The surface of bacterial adenylyl-sulfate kinase covered by this nanobody combines helical segments, bearing both hydrophobic and charged side chains, with a stretch of loop whose backbone is open to hydrogen bonding. All structures and binding effects described here are model predictions, and experiments might show otherwise.

Target sequence: MAAARGFTLWFTGLSGAGKSTLASRVSAELVERGLLVEQLDGDVVRTHLSKGLGFSKEDRDANIERIGWVASRLTRAGAAVVVSAISPFAEARGRARAMVSEHGTFVEIHVATPLETCVERDVKGLYKRALAGEIADFTGVSSPYEEPEQPELRLDTSGMTPEESTARVLARLAELSLLPAPPSP

Starting nanobody: QVQLQESGGGLVQAGGSLRLSCAASGRGGILLNMAWFRQTPGKEREFVAAIIWQYGFALYADSVKGRLTISRGNAKNTVSLQMNVLKPDDTAVYYCAAYLYSGGVTTRYWGQGTQVTVSS

Computed backbone of the complex, before any changes:
């Protein structure tokens, strides 16, 4: 008997786009629907799995490859894996997609919040500091972001409440037959 | 191999205007942003304004907000800085800068600078 296949929901986008907030809200909804959910947040991964990696292209690609491999193992095991990472380079995202797709469904969500909104949300002033040269290898400023060409979903969150954004992701999962019915109240 | 050529500096009366221009040539990579910095004698080079090239989005230092405007120039790979209502405190050497990305590496290039002098 073939085991039920898991899936990986991969949030990519600029710093300040809302990836982690959206990932956490979606994760909570998936848990309430009875799925085994495993979150892989880029910052948390850098604390544990990817300690010592910096923000050069080489280090970013290595980090994304590690996350993709772990996500593929969890997907094979039947989990709903929720990744939130800038993941700026298309080739590395493609390799992660390939690894996951051997075992289940890869769902790329481009959190395409406009740069202006990301800058407005940036209470620490990271974008200005990066432009001034105080922060090296900052995605969108001193390191490129290669936008996904064919993500399963592209969201601009600047005109949405968190509830609306979450609903859009869940609707897309339902369209892909990845979302179980909500439990009875 | 990237060269930045500034132009448009000079002497101007307080309250007047200048337009600086900078063109990048010899590119072998992706232009990420172009920026203006300025430096007065005895002080560190300070950020003035930048355009993030992919998005066409401009950012400004608080000290120049509302008086200086950065924009893409008419020629390819050109940025300009429109400087209005100039004050003596705006006197500085203005430097163009650009970040270019090639082969996994980002390099910041600087122009030679153009003098702006605002007389009272």
């Amino acid at each position: 008997m073939a085991a039920a296949r898991g899936f990986t929901l991969w949030f990519t986008g600029l710093s300040g786009a809302g990836k982690s907030t959206l990932a956490s809200r979606v994760s909570a909804e998936l848990v309430e629907r009875g799925l085994l959910v495993e979150q892989l947040d880029g910052d948390v991964v850098r604390t544990h799995l990817s300690k010592g990696l910096g923000f050069s292209k080489e280090d970013r690609d290595a980090n994304i490859e590690r996350i993709g491999w772990v996500a593929s193992r969890l997907t094979r095991a039947g989990a709903a894996v929720v990744v939130s990472a800038i993941s700026p380079f298309a080739e590395a995202r493609g390799r992660a997609r390939a690894m996951v797709s051997e075992h289940g469904t890869f769902v790329e969500i481009h959190v395409a919040t406009p740069l202006e909104t990301c800058v407005e949300r940036d209470v620490k002033g990271l974008y200005k500091r990066a432009l001034a040269g105080e922060i090296a290898d900052f995605t969108g400023v001193s390191s490129p972001y290669e936008e996904p060409e064919q993500p399963e979903l592209r969201l601009d969150t600047s005109g949405m409440t968190p509830e609306e954004s979450t609903a859009r992701v869940l609707a897309r999962l339902a369209e892909l037959s990845l979302l179980p019915a909500p439990p009875s109240p | 191999q990237v060269q930045l050529q500034e132009s448009g500096g000079g002497l101007v009366q307080a309250g007047g205007s200048l337009r600086l221009s900078c063109a990048a040539s010899g590119r072998g990579g992706i232009l990420l942003n172009m920026a203006w910095f300025r430096q007065t004698p005895g002080k560190e080079r300070e950020f003035v304004a930048a355009i993030i090239w992919q998005y066409g989005f401009a950012l400004y230092a608080d000290s120049v907000k509302g008086r200086l405007t950065i924009s893409r120039g008419n020629a390819k790979n050109t940025v300009s800085l429109q400087m209005n209502v100039l004050k003596p405190d705006d006197t500085a050497v203005y430097y163009c800068a650009a970040y270019l990305y090639s082969g996994g590496v980002t390099t910041r290039y600087w122009g030679q600078g153009t003098q702006v002098t605002v007389s009272s």

Residues are numbered sequentially along each chain, not by an antibody scheme. At the outset, the binder's CDR2 and framework residues F37 and F47 lie against the helices, around target L115, V119, L131 and A132, and binder D62 forms a salt bridge with target K128. CDR1 and CDR3 meet the target loop from V141 to P144. Each candidate carries mutations in the nanobody and is compared with the template, the best design up to that point.

The first candidate combines Y55Q, F57W, Y101R and G104S, and computed binding goes down sharply. In the template, Y55 and F57 rest on target L115, F57 also reaches target E116 and V119, Y101 lies on target P144, and G104 grazes target K57. The candidate cannot be placed reliably, so no single mutation can be blamed.

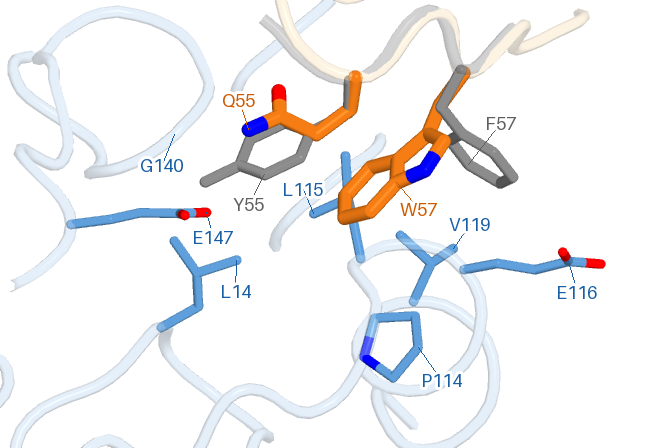
F57W and Y55Q, overlaid on the earlier pose near target L115, E116 and V119, with old side chains gray, new ones orange and target residues blue. In every panel, a dashed line is a polar contact in that particular model; the discussion ignores those that don't recur across predictions.

T106S with R108V is predicted to be severely damaging. Binder T106 packs against target S142 and hydrogen bonds to its backbone, while R108 skims target L131 to G133. Serine keeps the hydroxyl but lacks the methyl group, and valine removes a long charged side chain. Without a dependable pose, their effects remain unresolved.

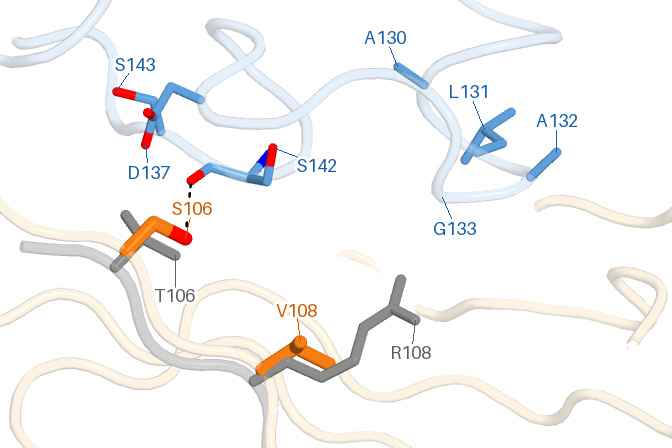
T106S and R108V beside target L131, A132, G133 and S142.

Y101S alone brings a large drop in computed binding. The tyrosine ring covers target P144, a favorable pairing of aromatic and proline rings. Serine is probably too small to replace it, and the model finds no convincing complex.

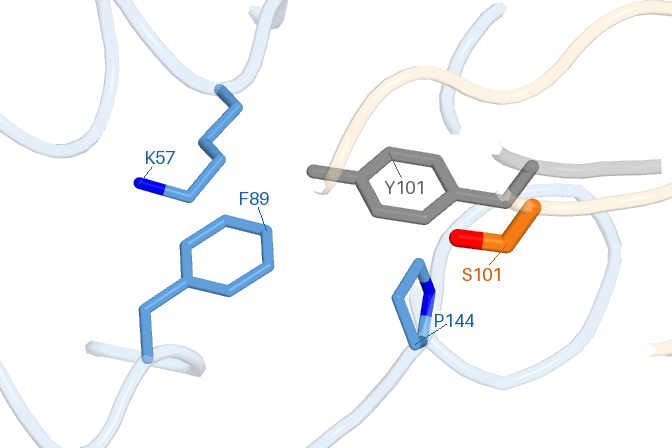
Y101S near target K57, F89 and P144.

Q54K with Y101F is predicted to be advantageous. Where glutamine only brushes target Y145 and E147, binder K54 hydrogen bonds to the Y145 backbone and forms a salt bridge with E147. F101 keeps target P144 and adds target K57 and F89, suggesting that a ring without a hydroxyl suits this largely nonpolar spot, although binder Y99 loses its packing on target S142. Either mutation could supply the gain, and both enter the template.

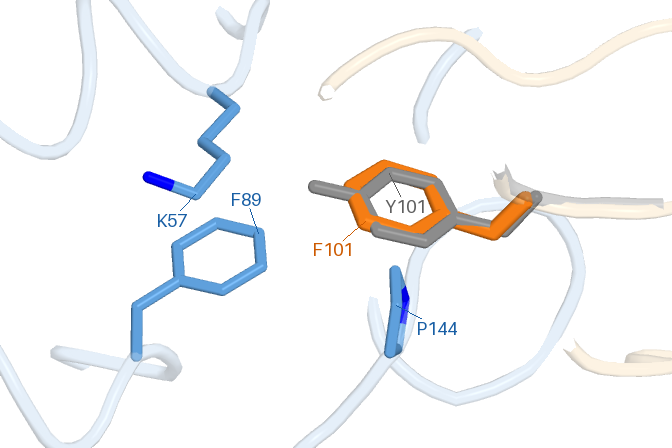
Y101F among target K57, F89 and P144.

With A50D, computed binding falls steeply. Binder A50 sits against target L131, and aspartate would press a charge onto that leucine. The cost of burying it is a likely explanation, though no trustworthy pose is available to confirm this.

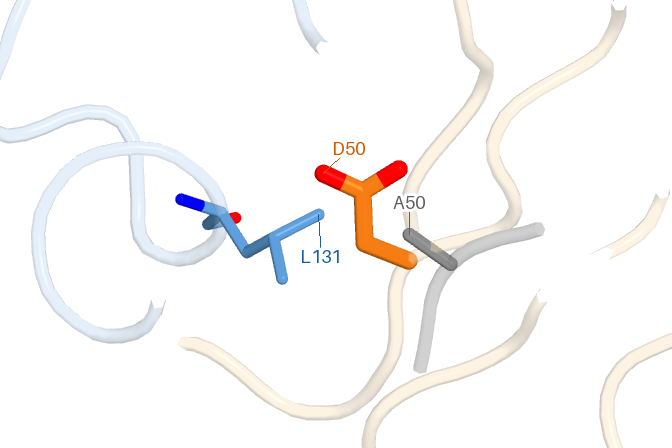
A50D next to target L131.

G28S is predicted to be tolerated, with essentially no change. Neither glycine nor serine at this CDR1 position holds a steady contact with the target, and the template keeps G28.

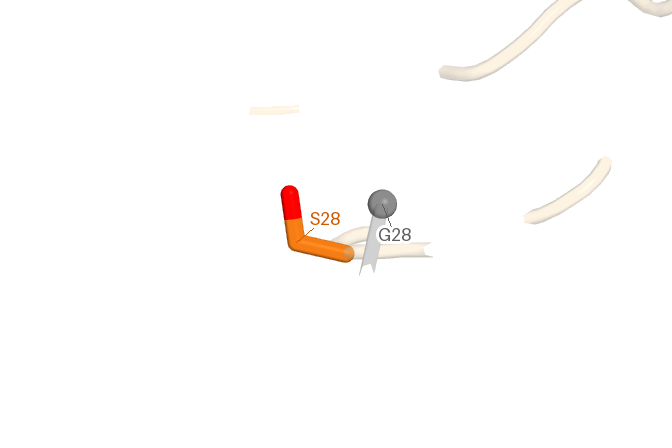
G28S, with no target residue close enough to be drawn.

The combination of L32G, Y55H, L59G and G104L is predicted to be highly damaging. The glycines strip away leucines that pack on the target, L32 on S142 to P144 and L59 on V119 and L131. Histidine alters the ring facing target L115, and L104 adds bulk near target K57. Lost hydrophobic packing is a plausible cause, but the candidate's placement is uncertain.

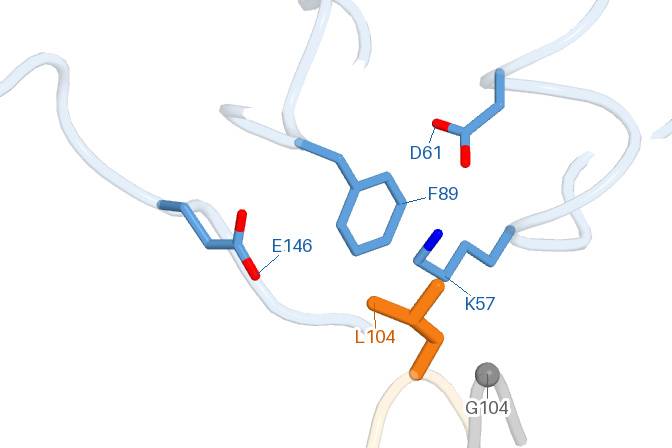
G104L, overlaid on the earlier pose near target K57, D61 and F89.

Computed binding also goes down heavily with I52W, L59F, Y99F and G104E. Binder I52 and L59 fit against target L131, and against L115 and V119 respectively, so larger rings may crowd this patch. Y99 and G104 make only glancing contacts. No reliable complex emerges to distinguish crowding from the lost hydroxyl or added charge.

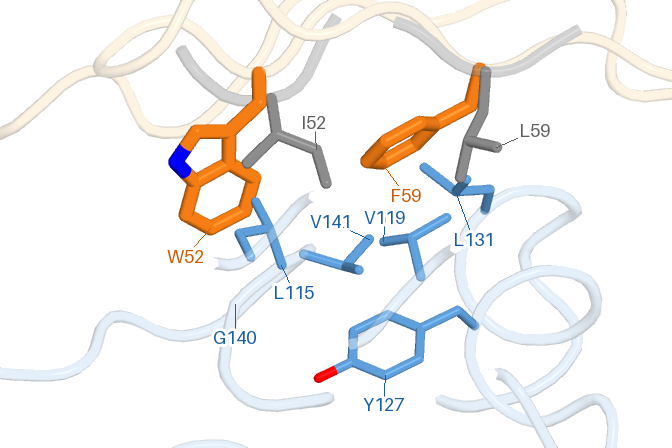
I52W and L59F beside target L115, V119, Y127 and L131.

For G56N, F57V, A58T and L100F together, computed binding goes up. Binder V57 retains the phenylalanine's contacts with target L115 and E116 but no longer reaches V119, and the other three positions have no steady target contact before or after. The contacts do not explain the gain. All four mutations are carried forward.

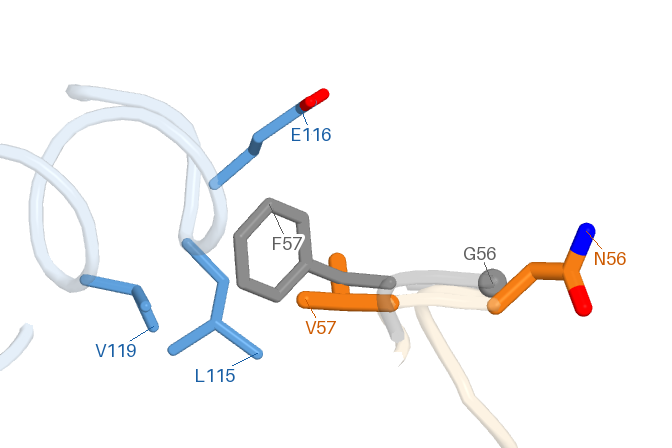
F57V and G56N near target L115, E116 and V119.

Y99D is predicted to be advantageous. The tyrosine grazes target G133 and S142, and the aspartate only S142. The new packing appears elsewhere: binder N33 on target L131, F47 on target K128, and I52 on target V141. Removing a bulky ring may let the nanobody settle closer, and D99 joins the template.

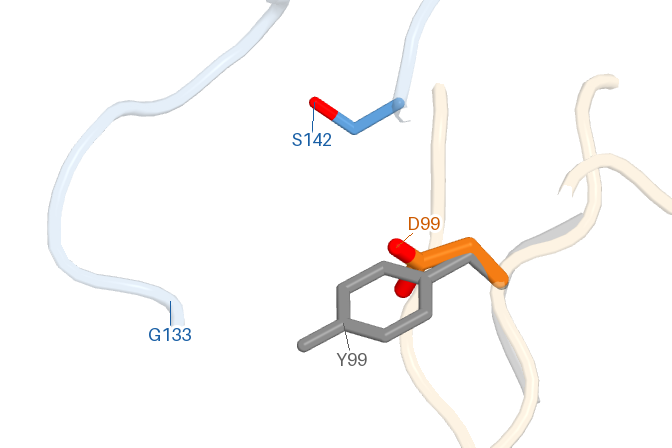
Y99D near target G133 and S142.

A candidate with K54H, Y55L, G104R and R108S shows a large fall in computed binding. It gives up the lysine paired with target E147, the ring on target L115 and G140, and binder R108, which in this template hydrogen bonds to the backbone of target L131. It also puts a positive charge near target K57. Any of these could contribute, as the pose is unresolved.

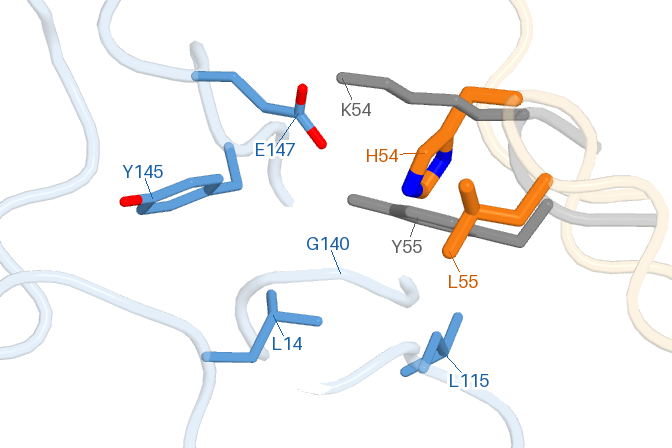
Y55L and K54H near target L115, G140, Y145 and E147.

Y55F with F101Y is predicted to be damaging. Binder F55 keeps target L115 but loses G140, and Y101 keeps target P144 but loses K57 and F89. Binder L32 also leaves target P144, I52 leaves target V141, and K54 loses its hydrogen bond to target Y145. This is consistent with a hydroxyl being useful at 55 and unhelpful at 101, though the two effects are not separated.

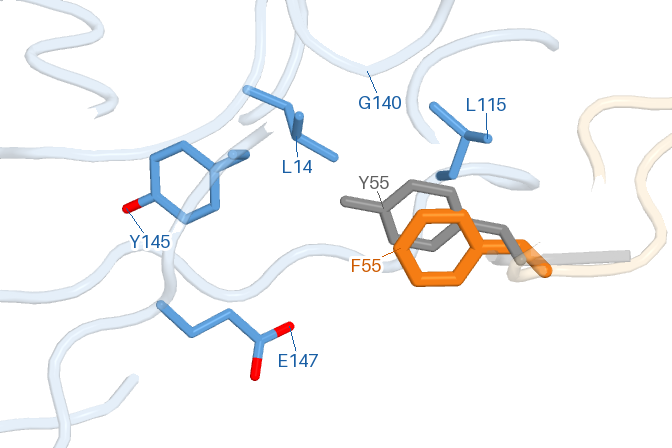
Y55F near target L14, L115 and G140.

N33S, Y55K, D99Y and T106V together send computed binding far down. Binder N33 and T106 hydrogen bond to the target backbone at V141 and S142; serine may be too short for this, and valine has no hydroxyl. Lysine replaces the ring on target L115, and bulk returns at 99. These remain possible causes, since no credible pose is obtained.

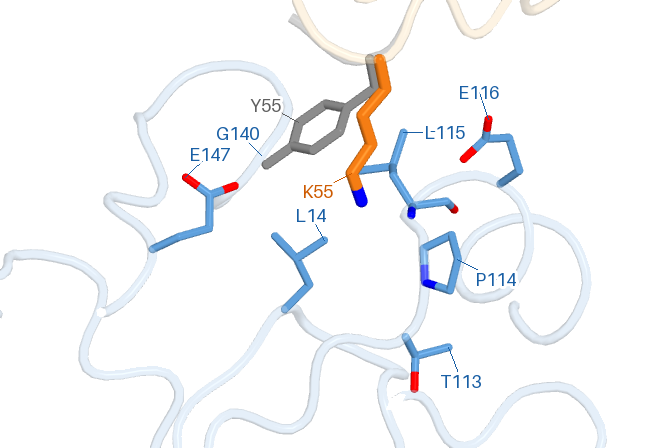
Y55K, overlaid on the earlier pose near target L115, G140 and E147.

The set K54Q, D99Y, V105I and T106S is predicted to be strongly damaging. Binder Q54 loses the salt bridge to target E147 and merely brushes target Y145. S106 keeps the hydrogen bond to target S142 but not the packing, and position 105 stays clear of the target. Y99 packs on target S142, while the contacts gained with Y99D disappear, supporting the idea that the ring hinders close seating. A new backbone hydrogen bond between binder G104 and target K57 evidently does not compensate.

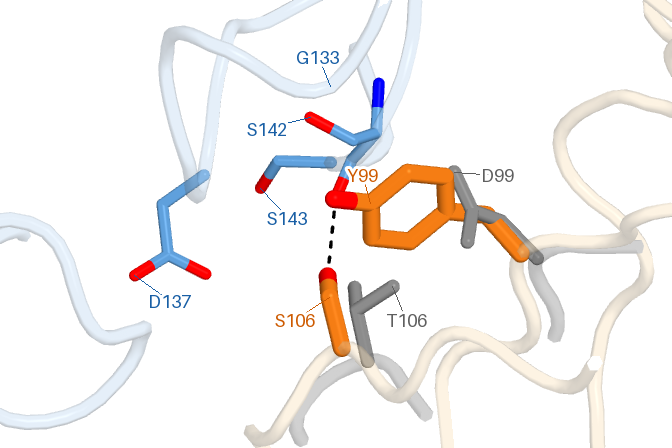
T106S and D99Y near target G133, D137, S142 and S143.

D99E is predicted to be tolerated, leaving binding about level. The longer glutamate packs on target S142, which aspartate only skims, but the added contact brings no clear benefit. Either acid appears acceptable, and D99 stays.

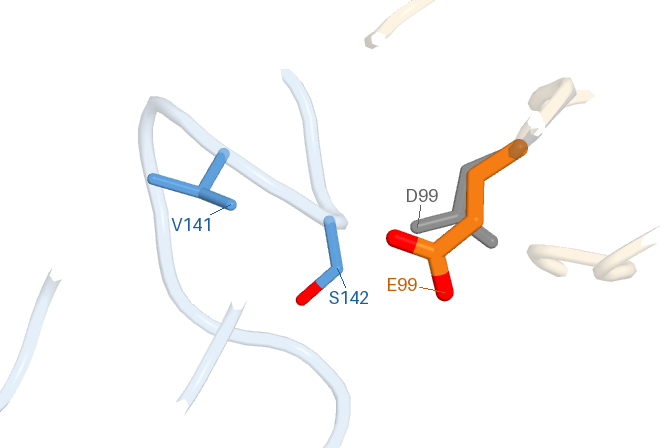
D99E beside target V141 and S142.

With K54N and T106Y, computed binding goes down. Binder N54 has no steady contact in place of the lysine's bonds to target Y145 and E147. Y106 packs on target S142 but loses the backbone hydrogen bond. Although binder F101 gains target S143, I52 loses target V141 and Y55 loses target G140. The missing polar bonds probably matter, in unknown proportions.

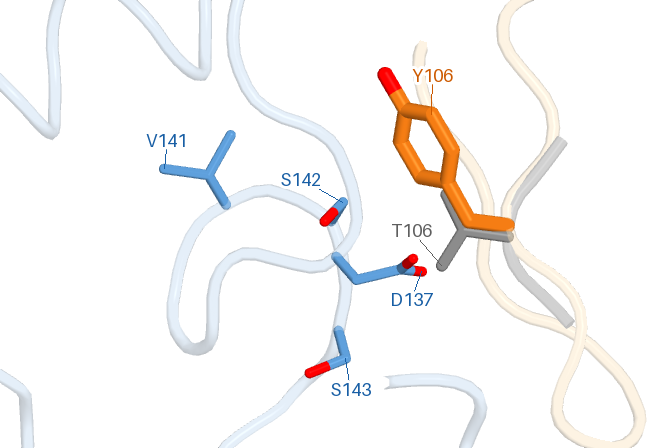
T106Y near target D137, V141, S142 and S143.

The best design overall therefore carries Q54K, G56N, F57V, A58T, Y99D, L100F and Y101F. Its modelled interface is confident, and its predicted binding is far better than that of the starting nanobody.

Final nanobody: QVQLQESGGGLVQAGGSLRLSCAASGRGGILLNMAWFRQTPGKEREFVAAIIWKYNVTLYADSVKGRLTISRGNAKNTVSLQMNVLKPDDTAVYYCAADFFSGGVTTRYWGQGTQVTVSS

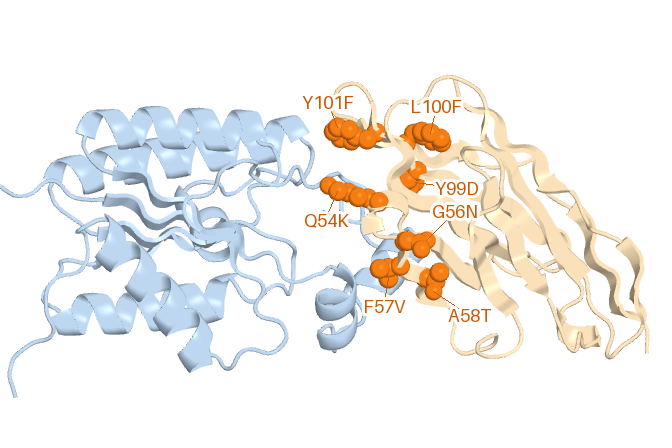
The final complex, with the target pale blue, the binder pale orange and side chains that differ from the start as orange spheres.

For this target, the predictions favor compact hydrophobic side chains at binder positions 50, 52, 57 and 59 against target L115, V119 and L131, flanked by binder F37, F47 and Y55. Along the target loop, they favor leucine at binder position 32, phenylalanine at 101 over target F89 and P144, and an acid rather than tyrosine at 99. Polar anchors complete the modelled interface: binder K54 and D62 pair with target E147 and K128, while binder N33, T106 and R108 bond to the target backbone. The clearest mutations to avoid are aspartate at 50 and serine at 101. Evidence from combined mutations also argues, less directly, against removing or enlarging the aliphatic side chains at 32, 52 and 59, and against replacing K54, Y55 or T106.